The target is ketosteroid isomerase.

Target sequence: MMSIEENKKLIKKVLARGLDVMEFLDEDAVWVIPGFGTYRGKQDIYAKLLAPTEKLMESMGSSVITNIIAEGDYVVVESYAKDRMTKSGKPYNNTYCQVYKVVDGLVHEINEYADTAFAKDVFAGG

Starting binder sequence: MFTIRARETEKKFWLTLFRGEPFARIAVNKETGEARLYPADPNAPAEDLARAVEAAQEFVRRRLAQ

The predicted pose of the binder on its target:
């Protein structure tokens, strides 16, 4: 059982890792991104979300945390991307609110809210 | 032939194998040598997936022998 402060520390590590986050996920973790999809389990998260994202991105840059709040098993992070660049040469510095559920030191749930109109402009316009 | 990006944790190596693009993520247990495979394309040829696992386990064996 981890404290609220330990949970915050874990999620700060997760945000610092860009796409290299598989070790932090429970095998049955669920990642929901409204407007894009729901990815259930590590295999789907890797194959359908993380690997395709890595193929599209030149650099993930860094995440700048503007607020972090925790209670019980939940950590909520507000952040924005800095120096994030697509392979097509478009900057992609979106803003995010992510709700993480942490159980026994592993992330079990991620609900990720971003500016989907911005994402659509960057990726859907081709 | 795979390019390997590796990160070592206390109990495991976490590897990403590339063939130009991401091919698979593989976790290898340092004590047992057991590998858990997460293909970028689950429909990739079985022999390629087997080769990826073998490459990951060999990489870890070499790193542990140093």
């Amino acid at each position: 059982m981890m404290s609220i402060e330990e949970n915050k520390k874990l999620i700060k590590k997760v945000l610092a890792r860009g796409l290299d986050v598989m070790e932090f996920l429970d095998e049955d973790a669920v990642w929901v991104i409204p407007g894009f999809g729901t990815y259930r389990g590590k295999q789907d998260i890797y194959a359908k979300l993380l690997a395709p994202t890595e193929k599209l991105m030149e650099s993930m840059g860094s995440s700048v945390i503007t607020n972090i709040i925790a209670e019980g098993d939940y950590v909520v992070v507000e952040s924005y991307a800095k120096d994030r660049m697509t392979k097509s040469g478009k900057p992609y510095n979106n803003t995010y609110c992510q709700v993480y559920k942490v159980v026994d030191g592993l992330v079990h749930e991620i609900n990720e809210y971003a500016d989907t109109a911005f994402a659509k402009d960057v990726f859907a316009g081709g | 032939m795979f390019t390997i990006r590796a990160r070592e944790t206390e109990k495991k190596f976490w590897l990403t194998l590339f063939r130009g693009e991401p091919f698979a993520r593989i976790a290898v247990n340092k004590e047992t040598g057991e590998a858990r495979l997460y293909p970028a394309d689950p429909n990739a040829p079985a022999e390629d997936l087997a080769r990826a696992v073998e490459a990951a386990q060999e990489f870890v064996r070499r790193r542990l022998a140093q």

Every structure and binding outcome here comes from computation rather than experiment.

Is R7F/W14Y a predicted upgrade on the starting binder?

Prediction: No, a large downgrade. On the binder's first strand, R7 forms salt bridges with target D20 and E23, while W14 on the second lies against target M22 and E23. The mutant docks differently: F7 meets target M22, Q43 and Y46, and Y14 adds a hydrogen bond to target D20. With both mutations and the pose changing together, the cause is unclear. The starting binder remains the running best.

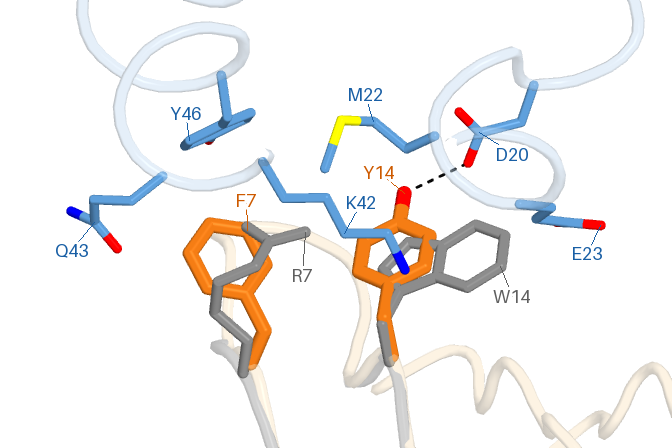
R7F/W14Y near target D20, M22, E23, Q43 and Y46, with the old binder overlaid on the new pose (old side chains gray, new ones orange, target residues blue). Each close-up shows one of several predicted models, with close polar atoms joined by dashes; the text counts only contacts that most of the models share.

True or false: relative to the running best, R25D/R36Y would favor binding in the model.

Prediction: False; it would strongly disfavor binding. The binder's R25, on strand three, pairs with target D20 and touches target M22 and Y46. Its R36, on strand four, pairs with target E27. The mutant has no reliable docking arrangement. Removing both positive charges and placing an acid near target D20 plausibly hurts.

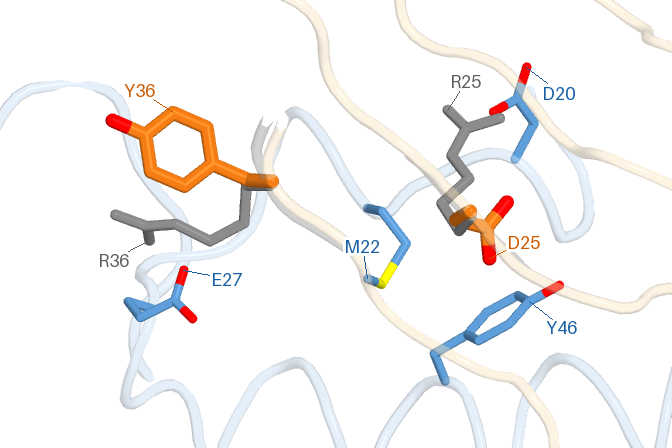
R25D/R36Y overlaid on the earlier pose, near target D20, M22, E27 and Y46.

Does Y38F show enhanced predicted affinity over the running best?

Prediction: No, comparable. The binder's Y38, on strand four, nestles among target M22, K42, Q43 and Y46 and hydrogen-bonds to target E27. Phenylalanine loses E27 but keeps the other neighbors, suggesting that the ring matters more than its hydroxyl. The running best keeps Y38.

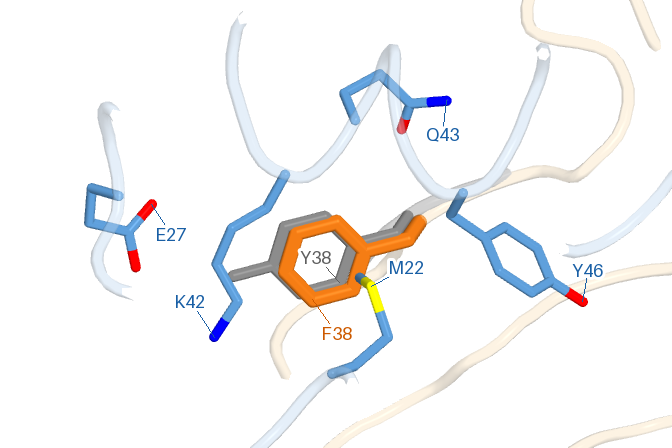
Y38F among target M22, E27, K42, Q43 and Y46.

Up, down, or flat: how does R7Y/E21K affect modelled binding?

Prediction: Down, sharply. The mutations remove the binder's R7, with its acidic partners, and reverse the charge of its loop residue E21, which pairs with target K55. The model cannot place the mutant with confidence. Repulsion between the two lysines may contribute, though neither mutation is isolated.

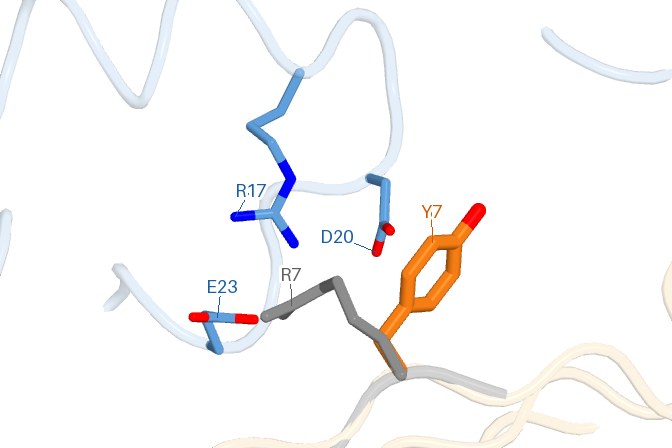
R7Y overlaid on the earlier pose, near target R17, D20 and E23.

Is R36K/Y38W a predicted upgrade?

Prediction: Yes, an upgrade. The binder's K36 preserves the salt bridge to target E27. W38 gives up tyrosine's hydrogen bond to that residue but still meets target M22, K42, Q43 and Y46, and the adjacent binder P39 now rests against Q43. A larger ring may fill this patch better, although the gain belongs to the pair. This mutant becomes the running best.

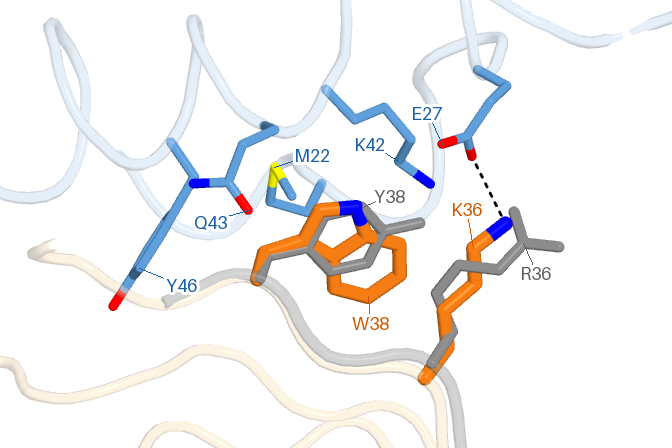
R36K/Y38W beside target M22, E27, K42, Q43 and Y46.

True or false: relative to the running best, R25L would favor binding in the model.

Prediction: True. The binder's arginine reaches target D20 for a salt bridge while lying against target M22 and Y46. Leucine keeps only the contacts with methionine and tyrosine. Those greasy neighbors probably suit a compact hydrocarbon better than a charged group that is costly to pull from water. R25L joins R36K/Y38W in the running best.

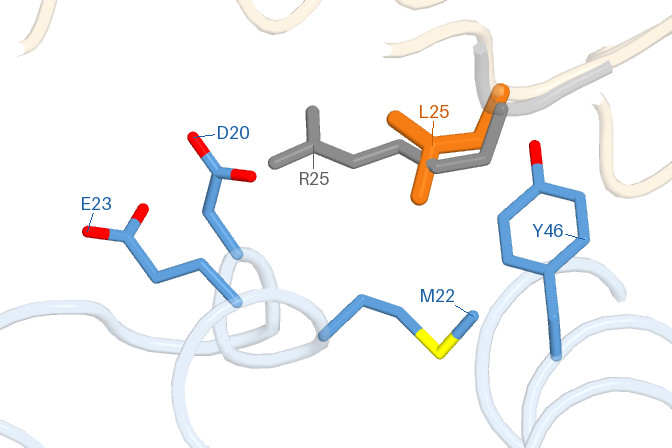
R25L near target D20, M22, E23 and Y46.

Does K36Y show enhanced predicted affinity over the running best?

Prediction: No, diminished. The binder's lysine pairs with target E27, whereas tyrosine finds no lasting partner on the target. This single mutation suggests that a positive charge is useful here, and K36 stays.

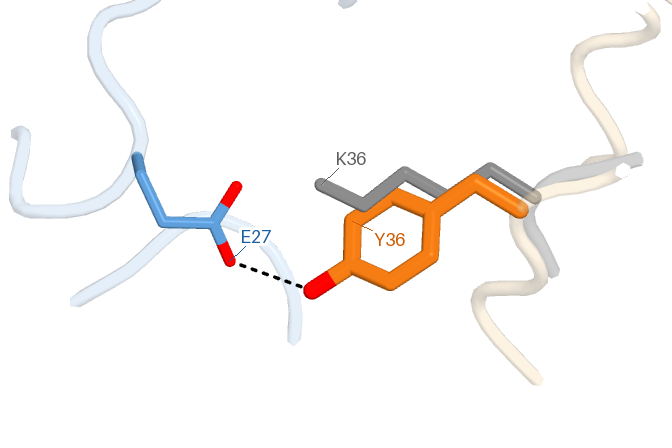
K36Y near target E27.

Up, down, or flat: how does R7F affect modelled binding?

Prediction: Flat. The binder's R7 bridges to target D20 and E23 but also presses against the like-charged target R17. F7 simply leans on D20, and binder W14 gains a hydrogen bond to E23. That bond and relief from repulsion may offset the lost salt bridges, so their loss alone seems insufficient to explain the earlier double mutants. The running best keeps R7.

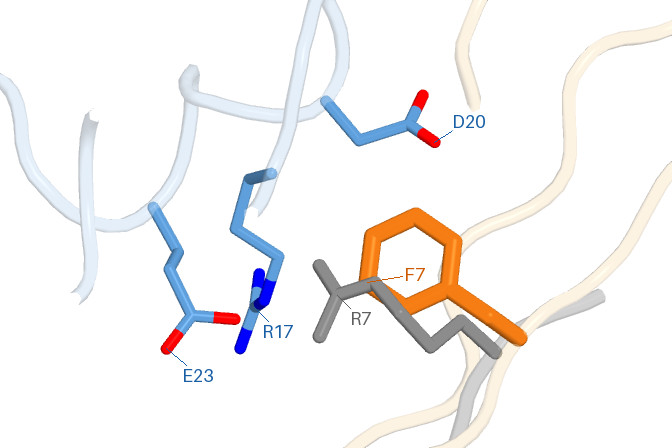
R7F near target R17, D20 and E23.

Is P22D a predicted upgrade?

Prediction: No, a large downgrade. The binder's loop residue P22 sits against target E54 and K55. Aspartate hydrogen-bonds to target Y46 and touches target A51, but brings its negative charge close to E54. Binder R7 also loses its bridge to target E23. Repulsion and the loss of proline's rigidity may outweigh the new contacts.

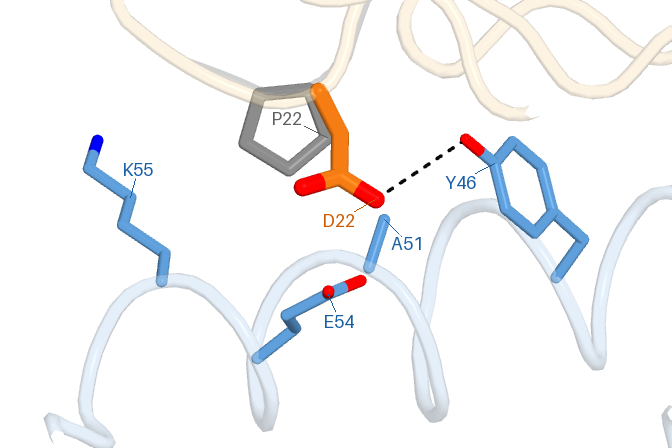
P22D near target Y46, A51, E54 and K55.

True or false: relative to the running best, W14K/W38D would favor binding in the model.

Prediction: False; it would heavily disfavor binding. Both binder tryptophans touch target M22, with W14 also covering target E23 and W38 reaching target K42, Q43 and Y46. With charged residues in their place, no dependable complex emerges. Losing so much aromatic surface at once is the likely reason.

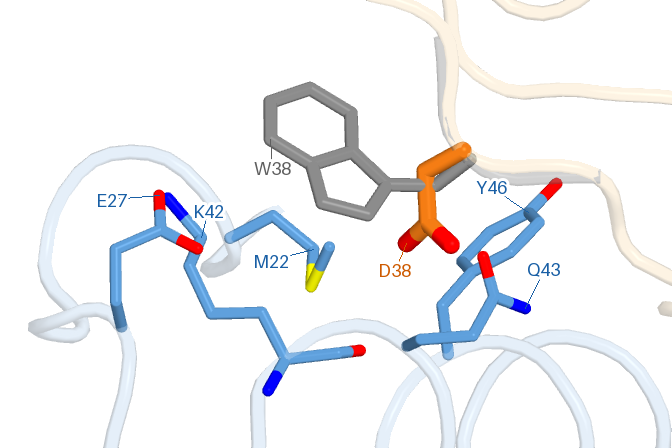
W38D overlaid on the earlier pose, near target M22, E27, K42, Q43 and Y46.

Does R7D/E21D show enhanced predicted affinity over the running best?

Prediction: No, greatly diminished. The binder's D7 pairs with target R17, but gives up arginine's salt bridges and sits near the like-charged target E23. The shorter acid at binder position 21 still pairs with target K55, and binder W14 gains a hydrogen bond to E23. The contacts point toward the new repulsion, although E21D may share the cost.

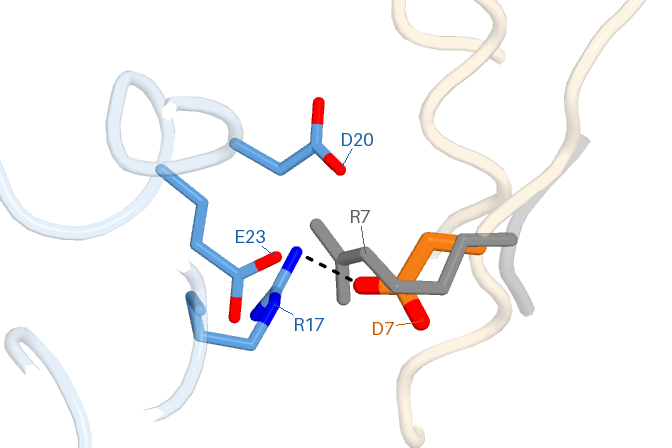
R7D near target R17, D20 and E23.

Up, down, or flat: how does L37T affect modelled binding?

Prediction: Flat. On the binder's fourth strand, leucine and threonine alike only graze target Q43, which probably explains the indifference. Binder P39 stops resting against Q43 at no evident cost. The running best keeps L37.

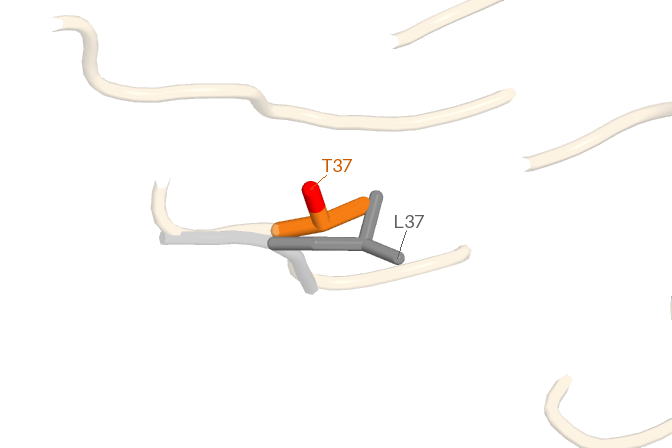
L37T, with no target residue close enough to draw.

Is R5K/R7A a predicted upgrade?

Prediction: No, a steep downgrade. On the binder's first strand, R5 pairs with target E54, whereas K5 touches target L19 instead. A7 contacts target D20 but cannot replace arginine's salt bridges. Binder T9 picks up contacts with target D20 and E23, including a hydrogen bond to the latter, yet these apparently cannot compensate for losing both arginines.

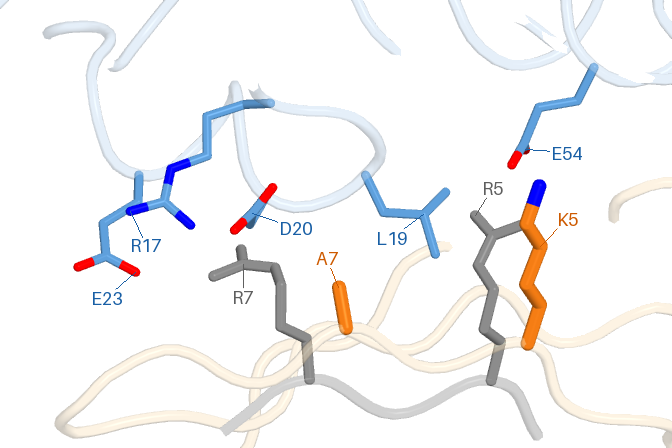
R5K/R7A near target R17, L19, D20, E23 and E54.

True or false: relative to the running best, N29R would favor binding in the model.

Prediction: False; binding would be essentially unaffected. Neither side chain at this position on the binder's third strand keeps in touch with the target, so the added charge presumably has nothing to pair with. N29 stays.

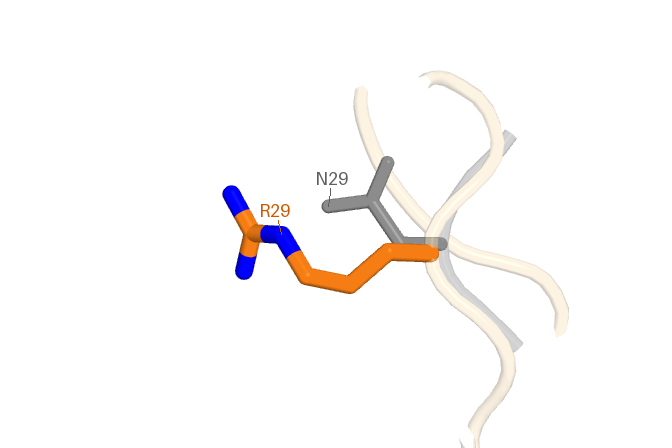
N29R, with no target residue near enough to show.

Does K36R/A40V show enhanced predicted affinity over the running best?

Prediction: No, diminished. Arginine at binder position 36 keeps the bridge to target E27. In the following loop, A40 only brushes target Y46, A47 and A51, while V40 presses against Y46, and binder P39 no longer lies against target Q43. Valine may crowd the site, or lysine may suit position 36 better; this mutant cannot separate the two.

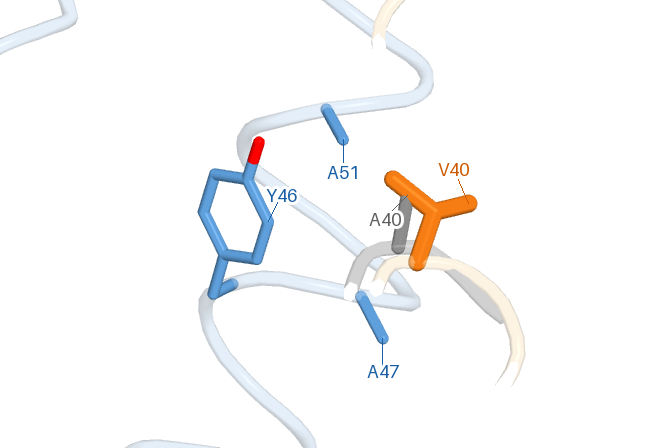
A40V near target Y46, A47 and A51.

Up, down, or flat: how does R7D/W38F affect modelled binding?

Prediction: Down, by a wide margin. The binder's D7 loses arginine's salt bridges and only skims target D20. F38 retains target M22, K42 and Y46, but neither it nor binder P39 now lies against target Q43. Binder T9 and W14 gain hydrogen bonds to target E23 without rescuing the result. An acid beside an acidic patch and a smaller ring could each contribute.

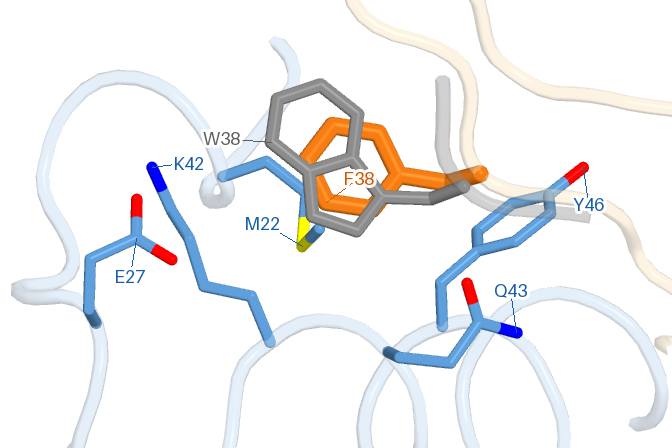
W38F among target M22, E27, K42, Q43 and Y46.

Is F18Q/A24L a predicted upgrade?

Prediction: No, a major downgrade. The binder's F18, on strand two, lies against target E54, and glutamine exchanges that contact for a hydrogen bond. At position 24 on strand three, leucine grazes target Y46 just as alanine does. Binder R7 and P22 gain contact with target D20 and A51, respectively, but R7 loses its bridge to target E23 and binder P39 eases off target Q43. The missing ring or the added bulk may unsettle the fit.

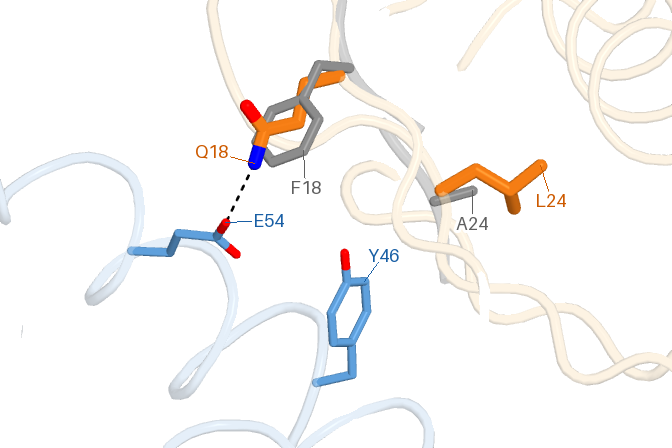
F18Q/A24L near target Y46 and E54.

True or false: relative to the running best, W38P/P42W would favor binding in the model.

Prediction: False; it would severely disfavor binding. The binder loses W38 from the patch around target M22 and Y46, while its loop residue P42, which touches target A47, becomes much bulkier. The mutant's placement is too uncertain to read contacts from. Proline may disrupt the strand as well as removing its large ring.

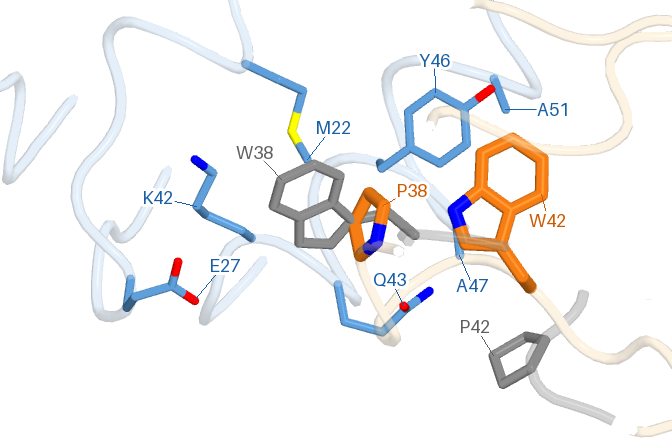
W38P/P42W overlaid on the earlier pose, near target M22, K42, Q43, Y46 and A47.

Does F18M/P22R show enhanced predicted affinity over the running best?

Prediction: No, much diminished. The binder's M18 loses phenylalanine's hold on target E54. R22 forms a salt bridge with E54, hydrogen-bonds to target Y46 and touches target A51, but gives up proline's contact with target K55. Binder P39 also draws back from target Q43. Both charges tried at position 22 accompany large losses, hinting that proline's shape matters, though F18M may contribute here.

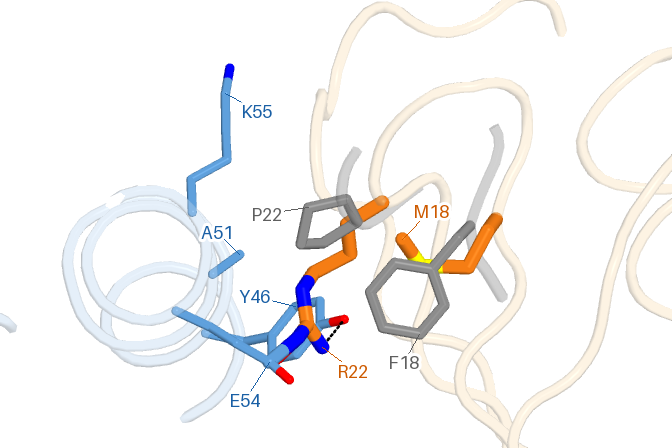
F18M/P22R near target Y46, A51, E54 and K55.

The overall best is R25L/R36K/Y38W, with a confidently modelled interface and better predicted binding than the starting binder.

Final binder sequence: MFTIRARETEKKFWLTLFRGEPFALIAVNKETGEAKLWPADPNAPAEDLARAVEAAQEFVRRRLAQ

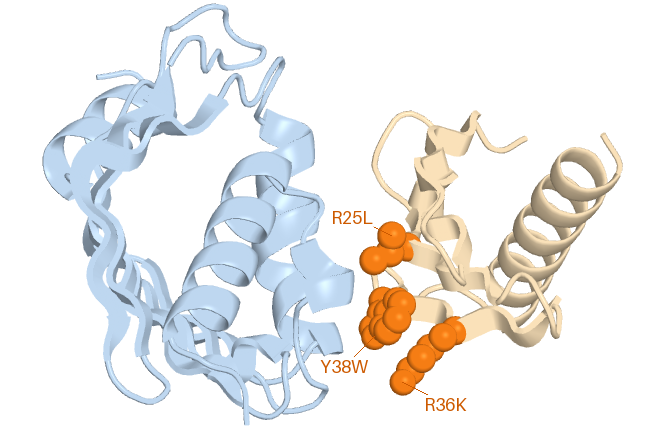
The whole final complex, with the target pale blue, the binder pale orange and the side chains that differ from the start as orange spheres.

What does this target want from a binder? The predictions favor nonpolar cover for target M22 and Y46: leucine at binder position 25 and an aromatic ring at 38, where tryptophan does best when accompanied by K36. Binder W14 also covers M22, though it is only ever changed alongside another residue. Binder P39 adds a backbone hydrogen bond to target Q43, and binder P42 meets target A47.

Around that patch, the predictions favor a positive charge at binder position 36 facing target E27, and proline at binder position 22 against target E54 and K55. The best design also keeps R5 and F18 against target E54 and E21 paired with target K55, although the evidence for these comes from double mutants. Binder position 7 accepts arginine or phenylalanine, while the mutations at 29 and 37 make little difference.

The predictions discourage placing acids near target D20, E23 or E54, stripping away the binder's aromatic rings, and replacing P22. They also caution against prizing a salt bridge for its own sake, since the one single mutation that improves modelled binding gives one up.